# Fitting an antibody Fv to tropinone reductase I

This site on rice (Oryza) tropinone reductase I sets acidic and basic side chains close together on a helix, with hydrophobic residues nearby. How can a binder complement one charge without being repelled by its neighbour? All structures and binding changes here are computed predictions, not experimental observations.

Target, possibly a single domain: MASSGAGRDERWILAGATALVTGGSKGIGRAIVEELVGFGSTVHTCARSEAELSRCQEELTAKGLAVSFSVCDVSVRTDREELVSRVRELFGGKLNILIFTIW

Starting Fv: VH: QVQLQQSGAELVKPGASVKLSCKASGYTFTLYSMQWVKQRPGQGLEWIGEIYPGFGTINYNQKFKGKATLTVDTSSSTAYMQLSSLTSEDSAVYYCANLRVSSAYWGQGTTLTVSS VL: DVVMTQTPLSLPVSLGDQASISCRSSQSYDDEYSLRRVHWYLQKPGQSPKLLIYKGSNRASGVPDRFSGSGSGTDFTLKISRVEAEDLGVYFCSQEANFTLTFGGGTKLEIK

Structure prediction before any mutation:
């Protein structure tokens, strides 16, 4: 069974992890983004519109949470490919965590 | 160089299942989706679905739900498509493809013949 | 479901002619997004398809400038300004949306 020390070590393992969370501007996706950033992960997220992202960024900045964003309609194949390519470049070729939340 | 090497031609009886393979090389298998496409003579190209090998997410053409099952083995950089309950309508050439934004890479195709 | 209708089904031409292939989608998007969802492929006899035009008007690497794509709304066009013998084959359009990819029925370019 995991000990209390293992739980603490798991939090430190998330520090420095890189994550892409789709649909992270609201709802469950937003909650996941906030949790990952809180554990020290570098997080990129997306939404379908600039207005939605701007509102989300203002709210997260007010909480002291730094997240990078892009516009992406994940239902469109080339949008998904461009998103993954951009995130790969942003994270130096590494992506540890991918969460699709728009479905 | 990106290469997609597909398994050889298959001759099978109606009602059987078949598992087609597509081995990828020359790129990081887990960073791109793999597409599957059917081509019957006179019918053109028909999209079956896609799988993201790094995360296991699959999108199917609704027409092929229940007919096709997409899987991957990331340790061997190989994508698979199983076709079940075969009929003569399943006789076709099947392609795997890595369809990016400004480039595309296609396997050589696998001919499936379903014959009684 | 999206349907992509290509015309003509067969297009016989003489070398040096201009050729024009049309593709019509059953689903309308606003003009900014409609063209970028469309791509064109060429399948030469005995070969796998190859990407020619992506996002409606951009040539893939190695594609000659005699190929051009355009369109808006539901109507998209591939043009070949001067057909060469190497252009023989079947041309397919495709559209992507709503987690799906749909191909047109194909246009066979035949040299007279």
């Amino acid at each position: 069974m995991a000990s209390s020390g293992a739980g603490r070590d798991e939090r430190w393992i998330l520090a420095g992890a890189t994550a892409l969370v789709t649909g992270g501007s609201k709802g469950i996706g937003r909650a996941i983004v906030e949790e990952l950033v809180g554990f020290g992960s570098t997080v990129h997220t997306c939404a379908r519109s600039e207005a939605e992202l701007s509102r989300c960024q203002e709210e997260l900045t007010a909480k002291g949470l730094a997240v990078s964003f892009s516009v992406c309609d994940v239902s469109v194949r080339t949008d998904r490919e461009e998103l993954v390519s951009r995130v790969r470049e942003l994270f130096g070729g590494k992506l540890n965590i991918l969460i699709f939340t728009i479905w | 160089q990106v290469q997609l090497q597909q398994s050889g031609a298959e001759l099978v009886k109606p009602g059987a299942s078949v598992k087609l393979s597509c081995k990828a090389s020359g790129y990081t298998f887990t960073l791109y989706s793999m597409q599957w496409v059917k081509q019957r003579p006179g019918q053109g190209l028909e999209w079956i679905g896609e799988i993201y090998p790094g995360f296991g997410t699959i999108n199917y053409n609704q027409k092929f739900k229940g007919k096709a099952t997409l899987t991957v083995d990331t340790s061997s950089s190989t994508a698979y498509m199983q076709l079940s309950s075969l009929t003569s309508e399943d006789s076709a050439v099947y392609y795997c493809a890595n369809l990016r934004v400004s480039s595309a890479y296609w396997g050589q195709g696998t001919t499936l013949t379903v014959s009684s | 479901d999206v349907v992509m209708t290509q015309t003509p089904l067969s297009l016989p031409v003489s070398l040096g002619d201009q050729a024009s292939i049309s593709c019509r989608s059953s689903q309308s998007y606003d003009d900014e997004y409609s063209l970028r969802r469309v791509h064109w492929y060429l399948q030469k006899p005995g070969q796998s398809p190859k990407l020619l035009i992506y996002k409606g008007s951009n040539r893939a690497s190695g594609v000659p400038d005699r190929f051009s794509g355009s369109g808006s709304g539901t109507d998209f066009t591939l043009k070949i300004s001067r057909v060469e013998a190497e252009d023989l084959g079947v041309y397919f359009c495709s559209q992507e949306a709503n987690f799906t990819l749909t191909f047109g029925g194909g246009t066979k370019l035949e040299i007279k």

Numbering is sequential along each chain. Binder residues are marked VH or VL; unmarked residues belong to the target. Each mutant is built on, and compared with, the reference: the best design so far, initially the starting Fv.

## VH Leu99→Asp

Problem. VH Leu99, in CDR-H3, packs against Arg77 and hydrogen-bonds to it through its backbone. How does aspartate fare?

Solution. The substitution is predicted to impair binding severely. No reliable pose emerges, so contacts cannot explain why a seemingly complementary charge fares badly.

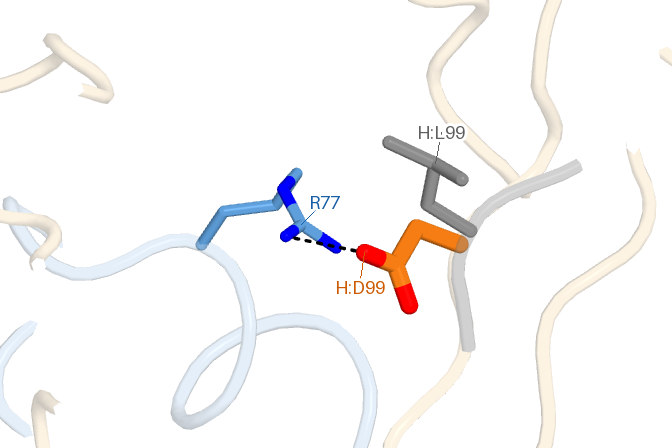
VH Leu99→Asp beside Arg77, with the old side chain gray, the new one orange and target residues blue. In every panel, a dashed line is a polar contact in that particular model; the discussion ignores those that don't recur across predictions.

## VH Val101→Ile + VL Val38→Phe + VL Ala97→Val

Problem. VH Val101 rests on Thr78, Glu81 and Glu82. VL Val38 has no lasting contact, and VL Ala97 grazes Ser75. What does enlarging them do?

Solution. Binding is predicted to be greatly impaired. The complex is too uncertain to interpret, though crowding is possible.

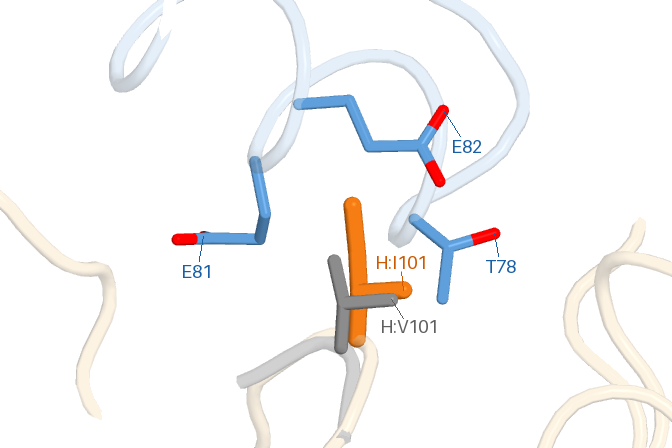
VH Val101→Ile near Thr78, Glu81 and Glu82, overlaid on the reference pose.

## VH Gly54→Phe

Problem. VH Gly54, in CDR-H2, makes no steady target contact. What follows from adding a ring?

Solution. This is predicted to impair binding. Without a dependable pose, the cause stays open.

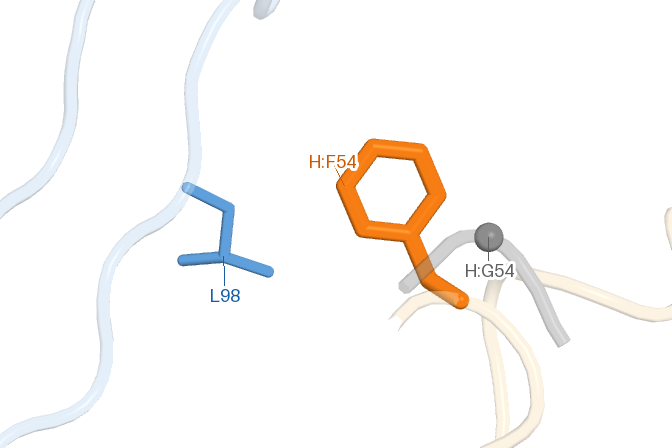
VH Gly54→Phe near Leu98.

## VH Leu31→Asp + VH Tyr32→His + VH Leu99→Asp

Problem. In CDR-H1, VH Leu31 packs against Arg88, while VH Tyr32 skims Glu81 and Arg88. VH Leu99 lies against Arg77. How does this more polar set fare?

Solution. It is predicted to improve binding greatly and becomes the reference. VH Asp31 forms a salt bridge with Arg88 and packs on Val84, VH His32 hydrogen-bonds to Glu81, and VH Asp99 adds a salt bridge with Arg77. Matching the helix's alternating charges probably helps. Since VH Asp99 alone was unfavorable, context matters, and no single substitution earns the credit.

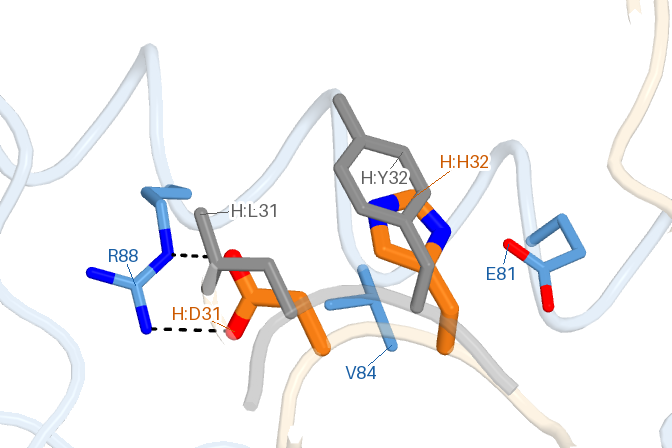
VH Leu31→Asp + VH Tyr32→His with Glu81, Val84 and Arg88.

## VH Glu50→Tyr + VL His39→Trp

Problem. VH Glu50 forms a salt bridge with Arg80; VL His39 brushes Arg77 and Thr78. What do larger aromatics do here?

Solution. They are predicted to impair binding sharply, leaving no credible pose. Tyrosine cannot keep the salt bridge, and either ring might crowd the interface.

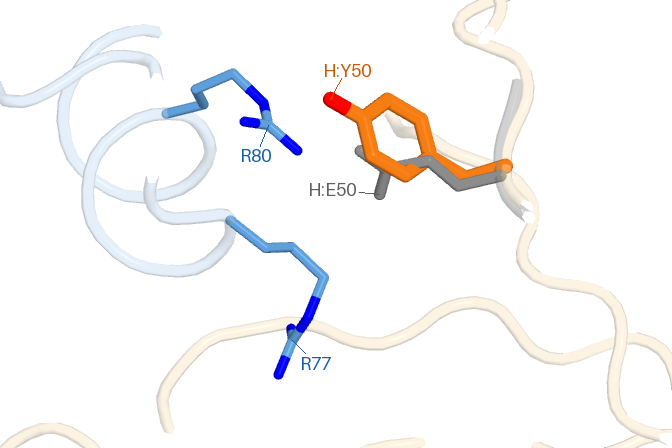
VH Glu50→Tyr near Arg77 and Arg80, overlaid on the reference pose.

## VH Phe55→Tyr + VL Leu35→Phe + VL Phe99→Ser

Problem. VH Phe55 covers a largely hydrophobic patch including Leu20, Val84, Leu98 and Phe100. VL Phe99 packs against Val74, Ser75, Phe100 and Ile102, while VL Leu35 has no steady contact. What changes?

Solution. The mutant is predicted to impair binding. The pose shifts, with VH Tyr55 hydrogen-bonding to Arg88 and the Leu95 backbone. VL Ser99 keeps a backbone bond to Ser75 but loses the ring's packing, and VL Phe35 stays disengaged. The new bonds apparently do not repay what is lost.

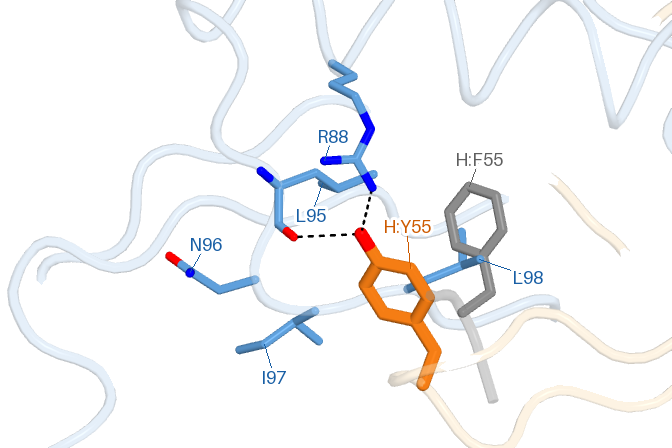
VH Phe55→Tyr with Arg88, Leu95 and Leu98, the old binder overlaid on the new pose.

## VH Asp31→Glu + VH Ser33→Arg + VL Arg36→Tyr

Problem. VH Asp31 pairs with Arg88, VH Ser33 hydrogen-bonds to Glu81, and VL Arg36 pairs with Asp79. How does rearranging these charges affect binding?

Solution. It is predicted to impair binding heavily, and the pose is unresolved. Plausibly, VH Arg33 sits too near Arg77 and Arg80; the Asp79 pairing is also forfeited.

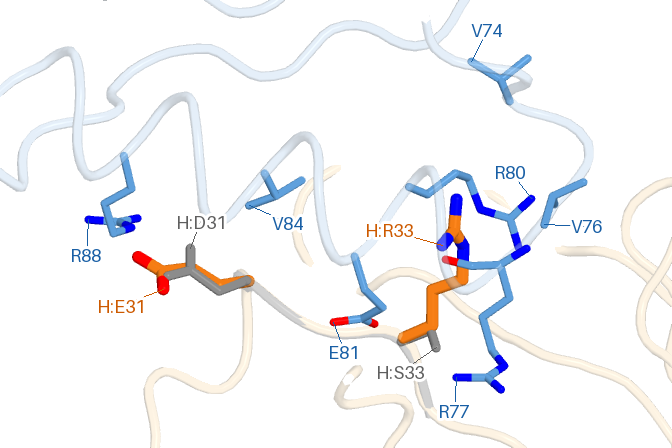
VH Ser33→Arg + VH Asp31→Glu near Arg77, Arg80, Glu81 and Arg88, overlaid on the reference pose.

## VL Glu96→Pro + VL Phe99→Leu

Problem. In CDR-L3, VL Glu96 forms a salt bridge with Arg77 and hydrogen-bonds to Thr78 and the backbone of both. VL Phe99 packs around Val74 and Ile102. What do proline and leucine do?

Solution. Together they are predicted to impair binding severely, with no trustworthy pose. Proline lacks the carboxylate that likely anchors this end of the helix, though leucine may share responsibility.

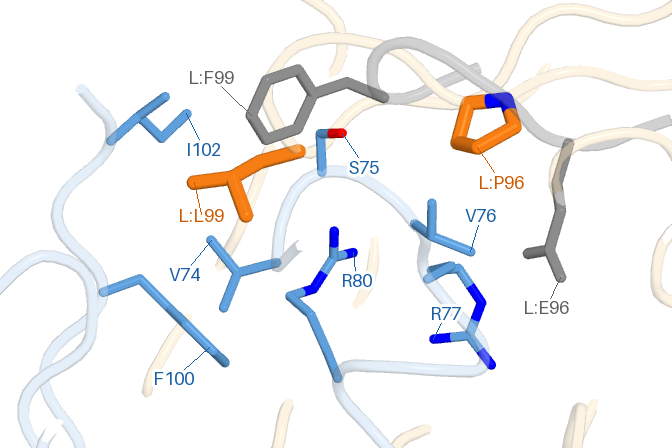
VL Phe99→Leu + VL Glu96→Pro with Val74, Ser75, Arg77 and Ile102.

## VH Arg100→Asp + VL Arg36→Trp

Problem. VH Arg100 bonds to Arg77 through its backbone, and VL Arg36 pairs with Asp79. What happens without these arginines?

Solution. Binding is predicted to be strongly impaired. Neither replacement holds a target contact, and VH His32 stops packing on Glu81. The lost polar bonds are a likely cause.

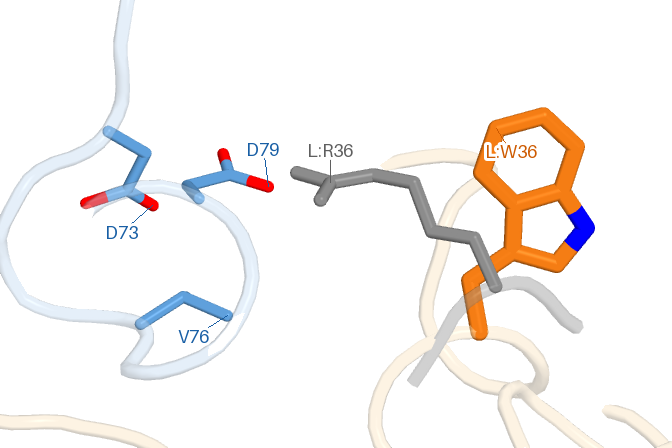
VL Arg36→Trp near Asp73, Val76 and Asp79.

## VH Ser33→Asp

Problem. VH Ser33 hydrogen-bonds to Glu81 through both side chain and backbone. How does an acid fare there?

Solution. Aspartate is predicted to improve binding and is carried forward. It keeps the backbone bond, packs against Arg77 and forms a salt bridge with Arg80. The neighbouring arginines apparently outweigh repulsion from Glu81.

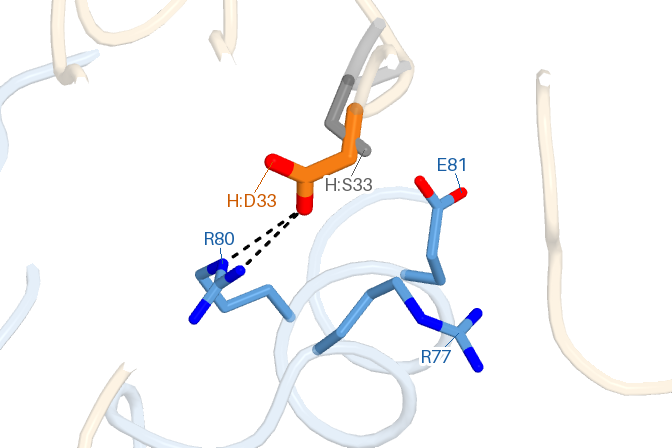
VH Ser33→Asp among Arg77, Arg80 and Glu81.

## VH Asp31→Lys + VH Asp33→Trp

Problem. These aspartates pair with Arg88 and Arg80, respectively. What do a base and an aromatic offer instead?

Solution. The pair is predicted to impair binding greatly. VH Lys31 brings positive charge beside Arg88, while VH Trp33 packs on Arg80 and Glu81. Packing probably cannot replace the charge pairing.

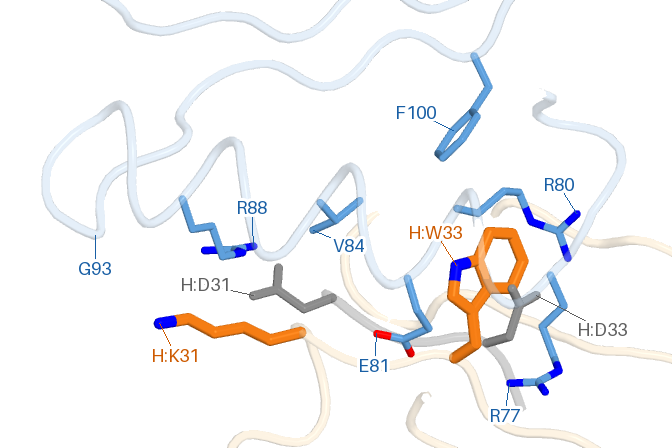
VH Asp33→Trp + VH Asp31→Lys with Arg80, Glu81 and Arg88.

## VH Glu50→Ile + VL Arg36→Gln + VL Ala97→Met

Problem. VH Glu50 pairs with Arg80, VL Arg36 pairs with Asp79, and VL Ala97 grazes Ser75. How do uncharged replacements fare?

Solution. They are predicted to impair binding substantially. VH Ile50 packs against Arg77, and the other replacements only brush the target. Those salt bridges vanish, as does the one from VL Arg37 to Asp73, which likely explains the large decline.

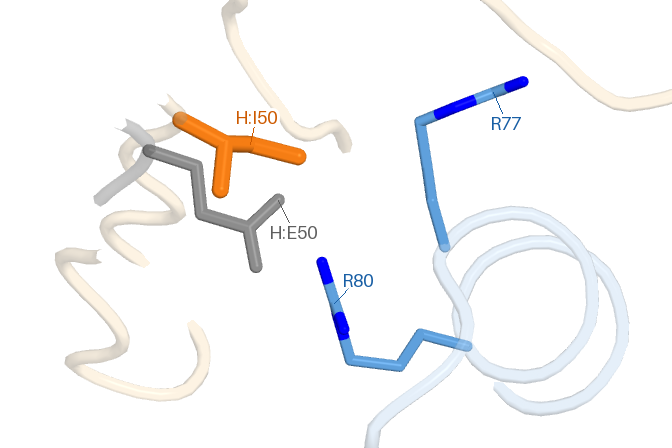
VH Glu50→Ile near Arg77 and Arg80.

## VH Tyr52→Ser + VH Phe55→Ile + VL Ala97→Ser

Problem. VH Tyr52 lightly touches Arg80, Glu81 and Val84, VH Phe55 covers the hydrophobic patch, and VL Ala97 skims Ser75. What is this combination's effect?

Solution. It is predicted to impair binding sharply. VH Ser52 loses touch, VH Ile55 packs only against Leu98, and VL Ser97 changes little. The smaller CDR-H2 side chains probably leave the patch underfilled.

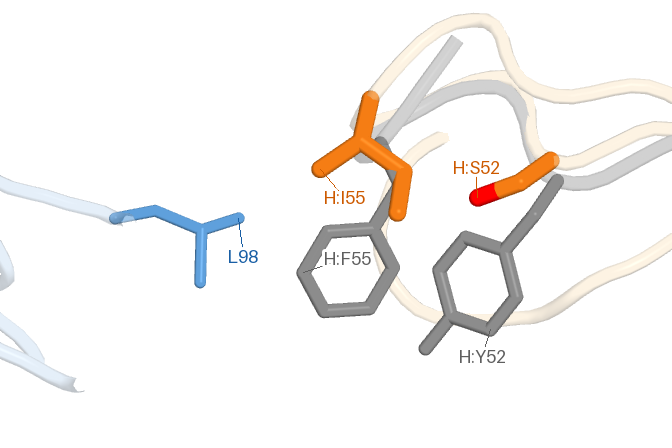
VH Phe55→Ile + VH Tyr52→Ser near Leu98, the old binder overlaid on the new pose.

## VL Asn98→Asp

Problem. VL Asn98 makes glancing contact with Ser75. Does charge matter here?

Solution. Binding is predicted to stay about the same, and the reference stands. Aspartate also just grazes Ser75, apparently finding no charged partner.

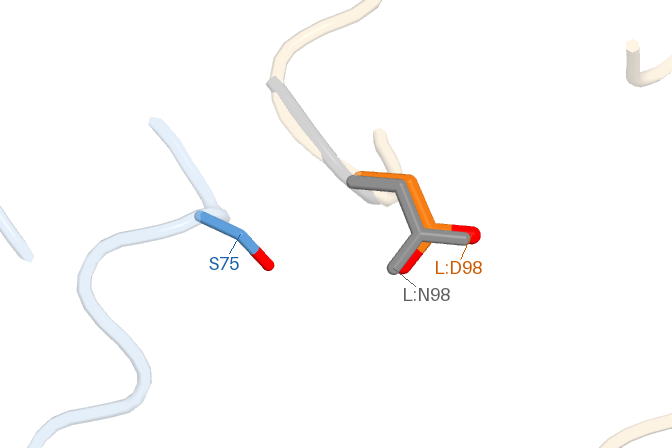
VL Asn98→Asp beside Ser75.

## VH Gly54→Phe + VL Leu35→Ser

Problem. VH Gly54 now skims Leu98, while VL Leu35 has no lasting contact. How does this pair fare?

Solution. The mutant is predicted to improve binding and becomes the reference. VH Phe54 packs against Leu20, Val84, Leu95 and Leu98, and VH Tyr52 settles onto the helix, although VH Asp33 loses its Arg80 bridge. Hydrophobic burial is a plausible reason. However, VH Phe54 alone was unfavorable in the starting Fv, so the intervening substitutions or VL Ser35, itself out of contact, may matter.

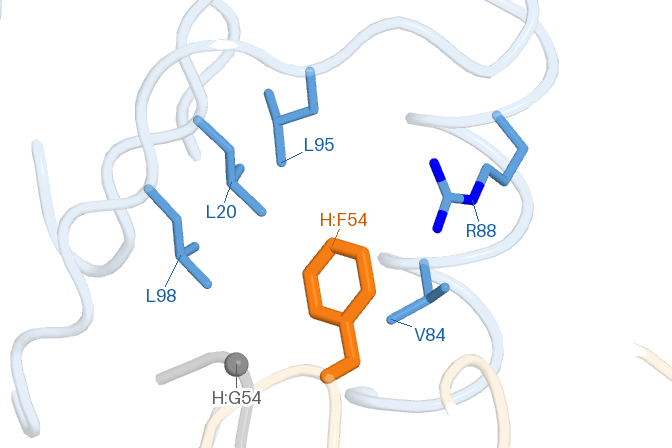
VH Gly54→Phe with Leu20, Val84, Leu95 and Leu98.

## VH Gln35→Ser + VH Tyr52→Glu + VH Val101→Asn

Problem. VH Gln35 packs against Arg77, VH Tyr52 against Arg80, Glu81 and Val84, and VH Val101 against Thr78 and Glu82. What do these polar replacements do?

Solution. They are predicted to impair binding. VH Glu52 gains a salt bridge with Arg80, but VH Ser35 hardly reaches Arg77 and VH Asn101 keeps only Glu82. The added bridge seemingly cannot offset the looser fit.

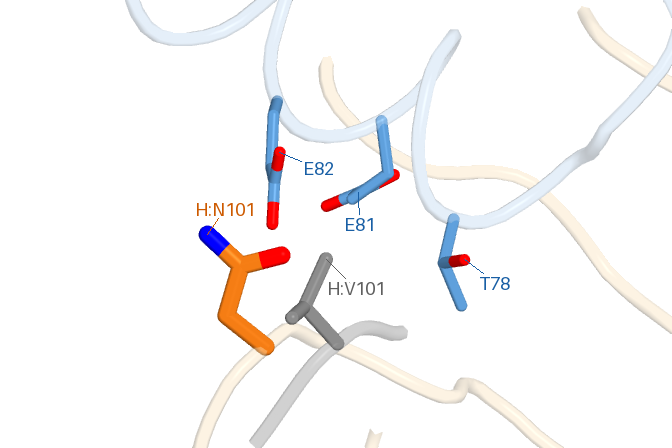
VH Val101→Asn near Thr78, Glu81 and Glu82.

## VH His32→Tyr + VH Val101→Ile

Problem. VH His32 hydrogen-bonds to Glu81, and VH Val101 rests on Thr78 and Glu82. What does extra bulk do?

Solution. Binding is predicted to be greatly impaired. VH Tyr32 packs on Glu81 without the hydrogen bond, VH Ile101 trades Thr78 for Glu81, and VH Arg100 loses its bond to Arg77. Salt bridges to Arg80 and Asp79 return, so contacts explain the size of the decline only partly.

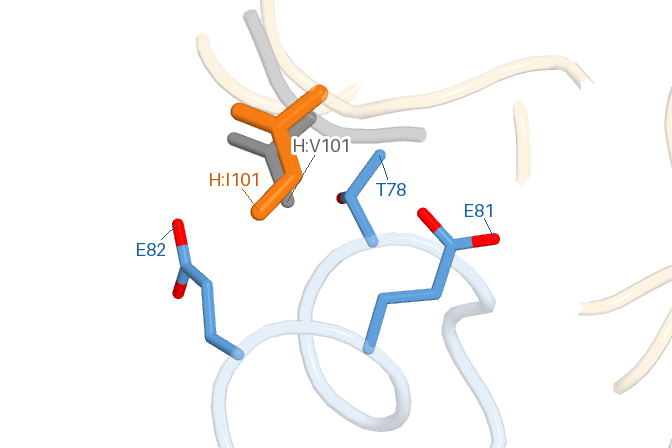
VH Val101→Ile near Thr78, Glu81 and Glu82.

## What this target wants

The best design carries VH Leu31→Asp + VH Tyr32→His + VH Ser33→Asp + VH Gly54→Phe + VH Leu99→Asp + VL Leu35→Ser. Its modelled interface is confident, and it is predicted to improve binding greatly over the start.

Final Fv: VH: QVQLQQSGAELVKPGASVKLSCKASGYTFTDHDMQWVKQRPGQGLEWIGEIYPFFGTINYNQKFKGKATLTVDTSSSTAYMQLSSLTSEDSAVYYCANDRVSSAYWGQGTTLTVSS VL: DVVMTQTPLSLPVSLGDQASISCRSSQSYDDEYSSRRVHWYLQKPGQSPKLLIYKGSNRASGVPDRFSGSGSGTDFTLKISRVEAEDLGVYFCSQEANFTLTFGGGTKLEIK

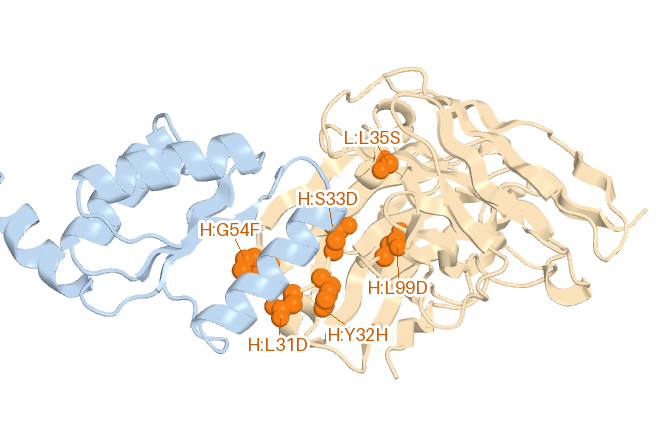
The final complex, with the target pale blue, the binder pale orange and side chains that differ from the start as orange spheres.

The predictions favor acids facing the helix's arginines: VH Asp31 at Arg88, VH Glu50 at Arg80, and VH Asp33, VH Asp99 and VL Glu96 at Arg77. The target's acids are met by VH His32 at Glu81, VL Lys55 at Glu82 and VL Arg37 at Asp73.

They also favor aromatic rings at VH 52, 54 and 55, around Val84 and the adjoining hydrophobic patch, and at VL 99, near Val74 and Ile102. Compact VH Val101 suits Thr78 and Glu82.

They disfavor bases or bulk at VH 31 and 33, removing those acids or rings, and replacing VH Val101 or VL Arg36, although the latter's Asp79 bridge is absent from the final model. Most of this evidence comes from combined substitutions, and a substitution's predicted value can change with its neighbours.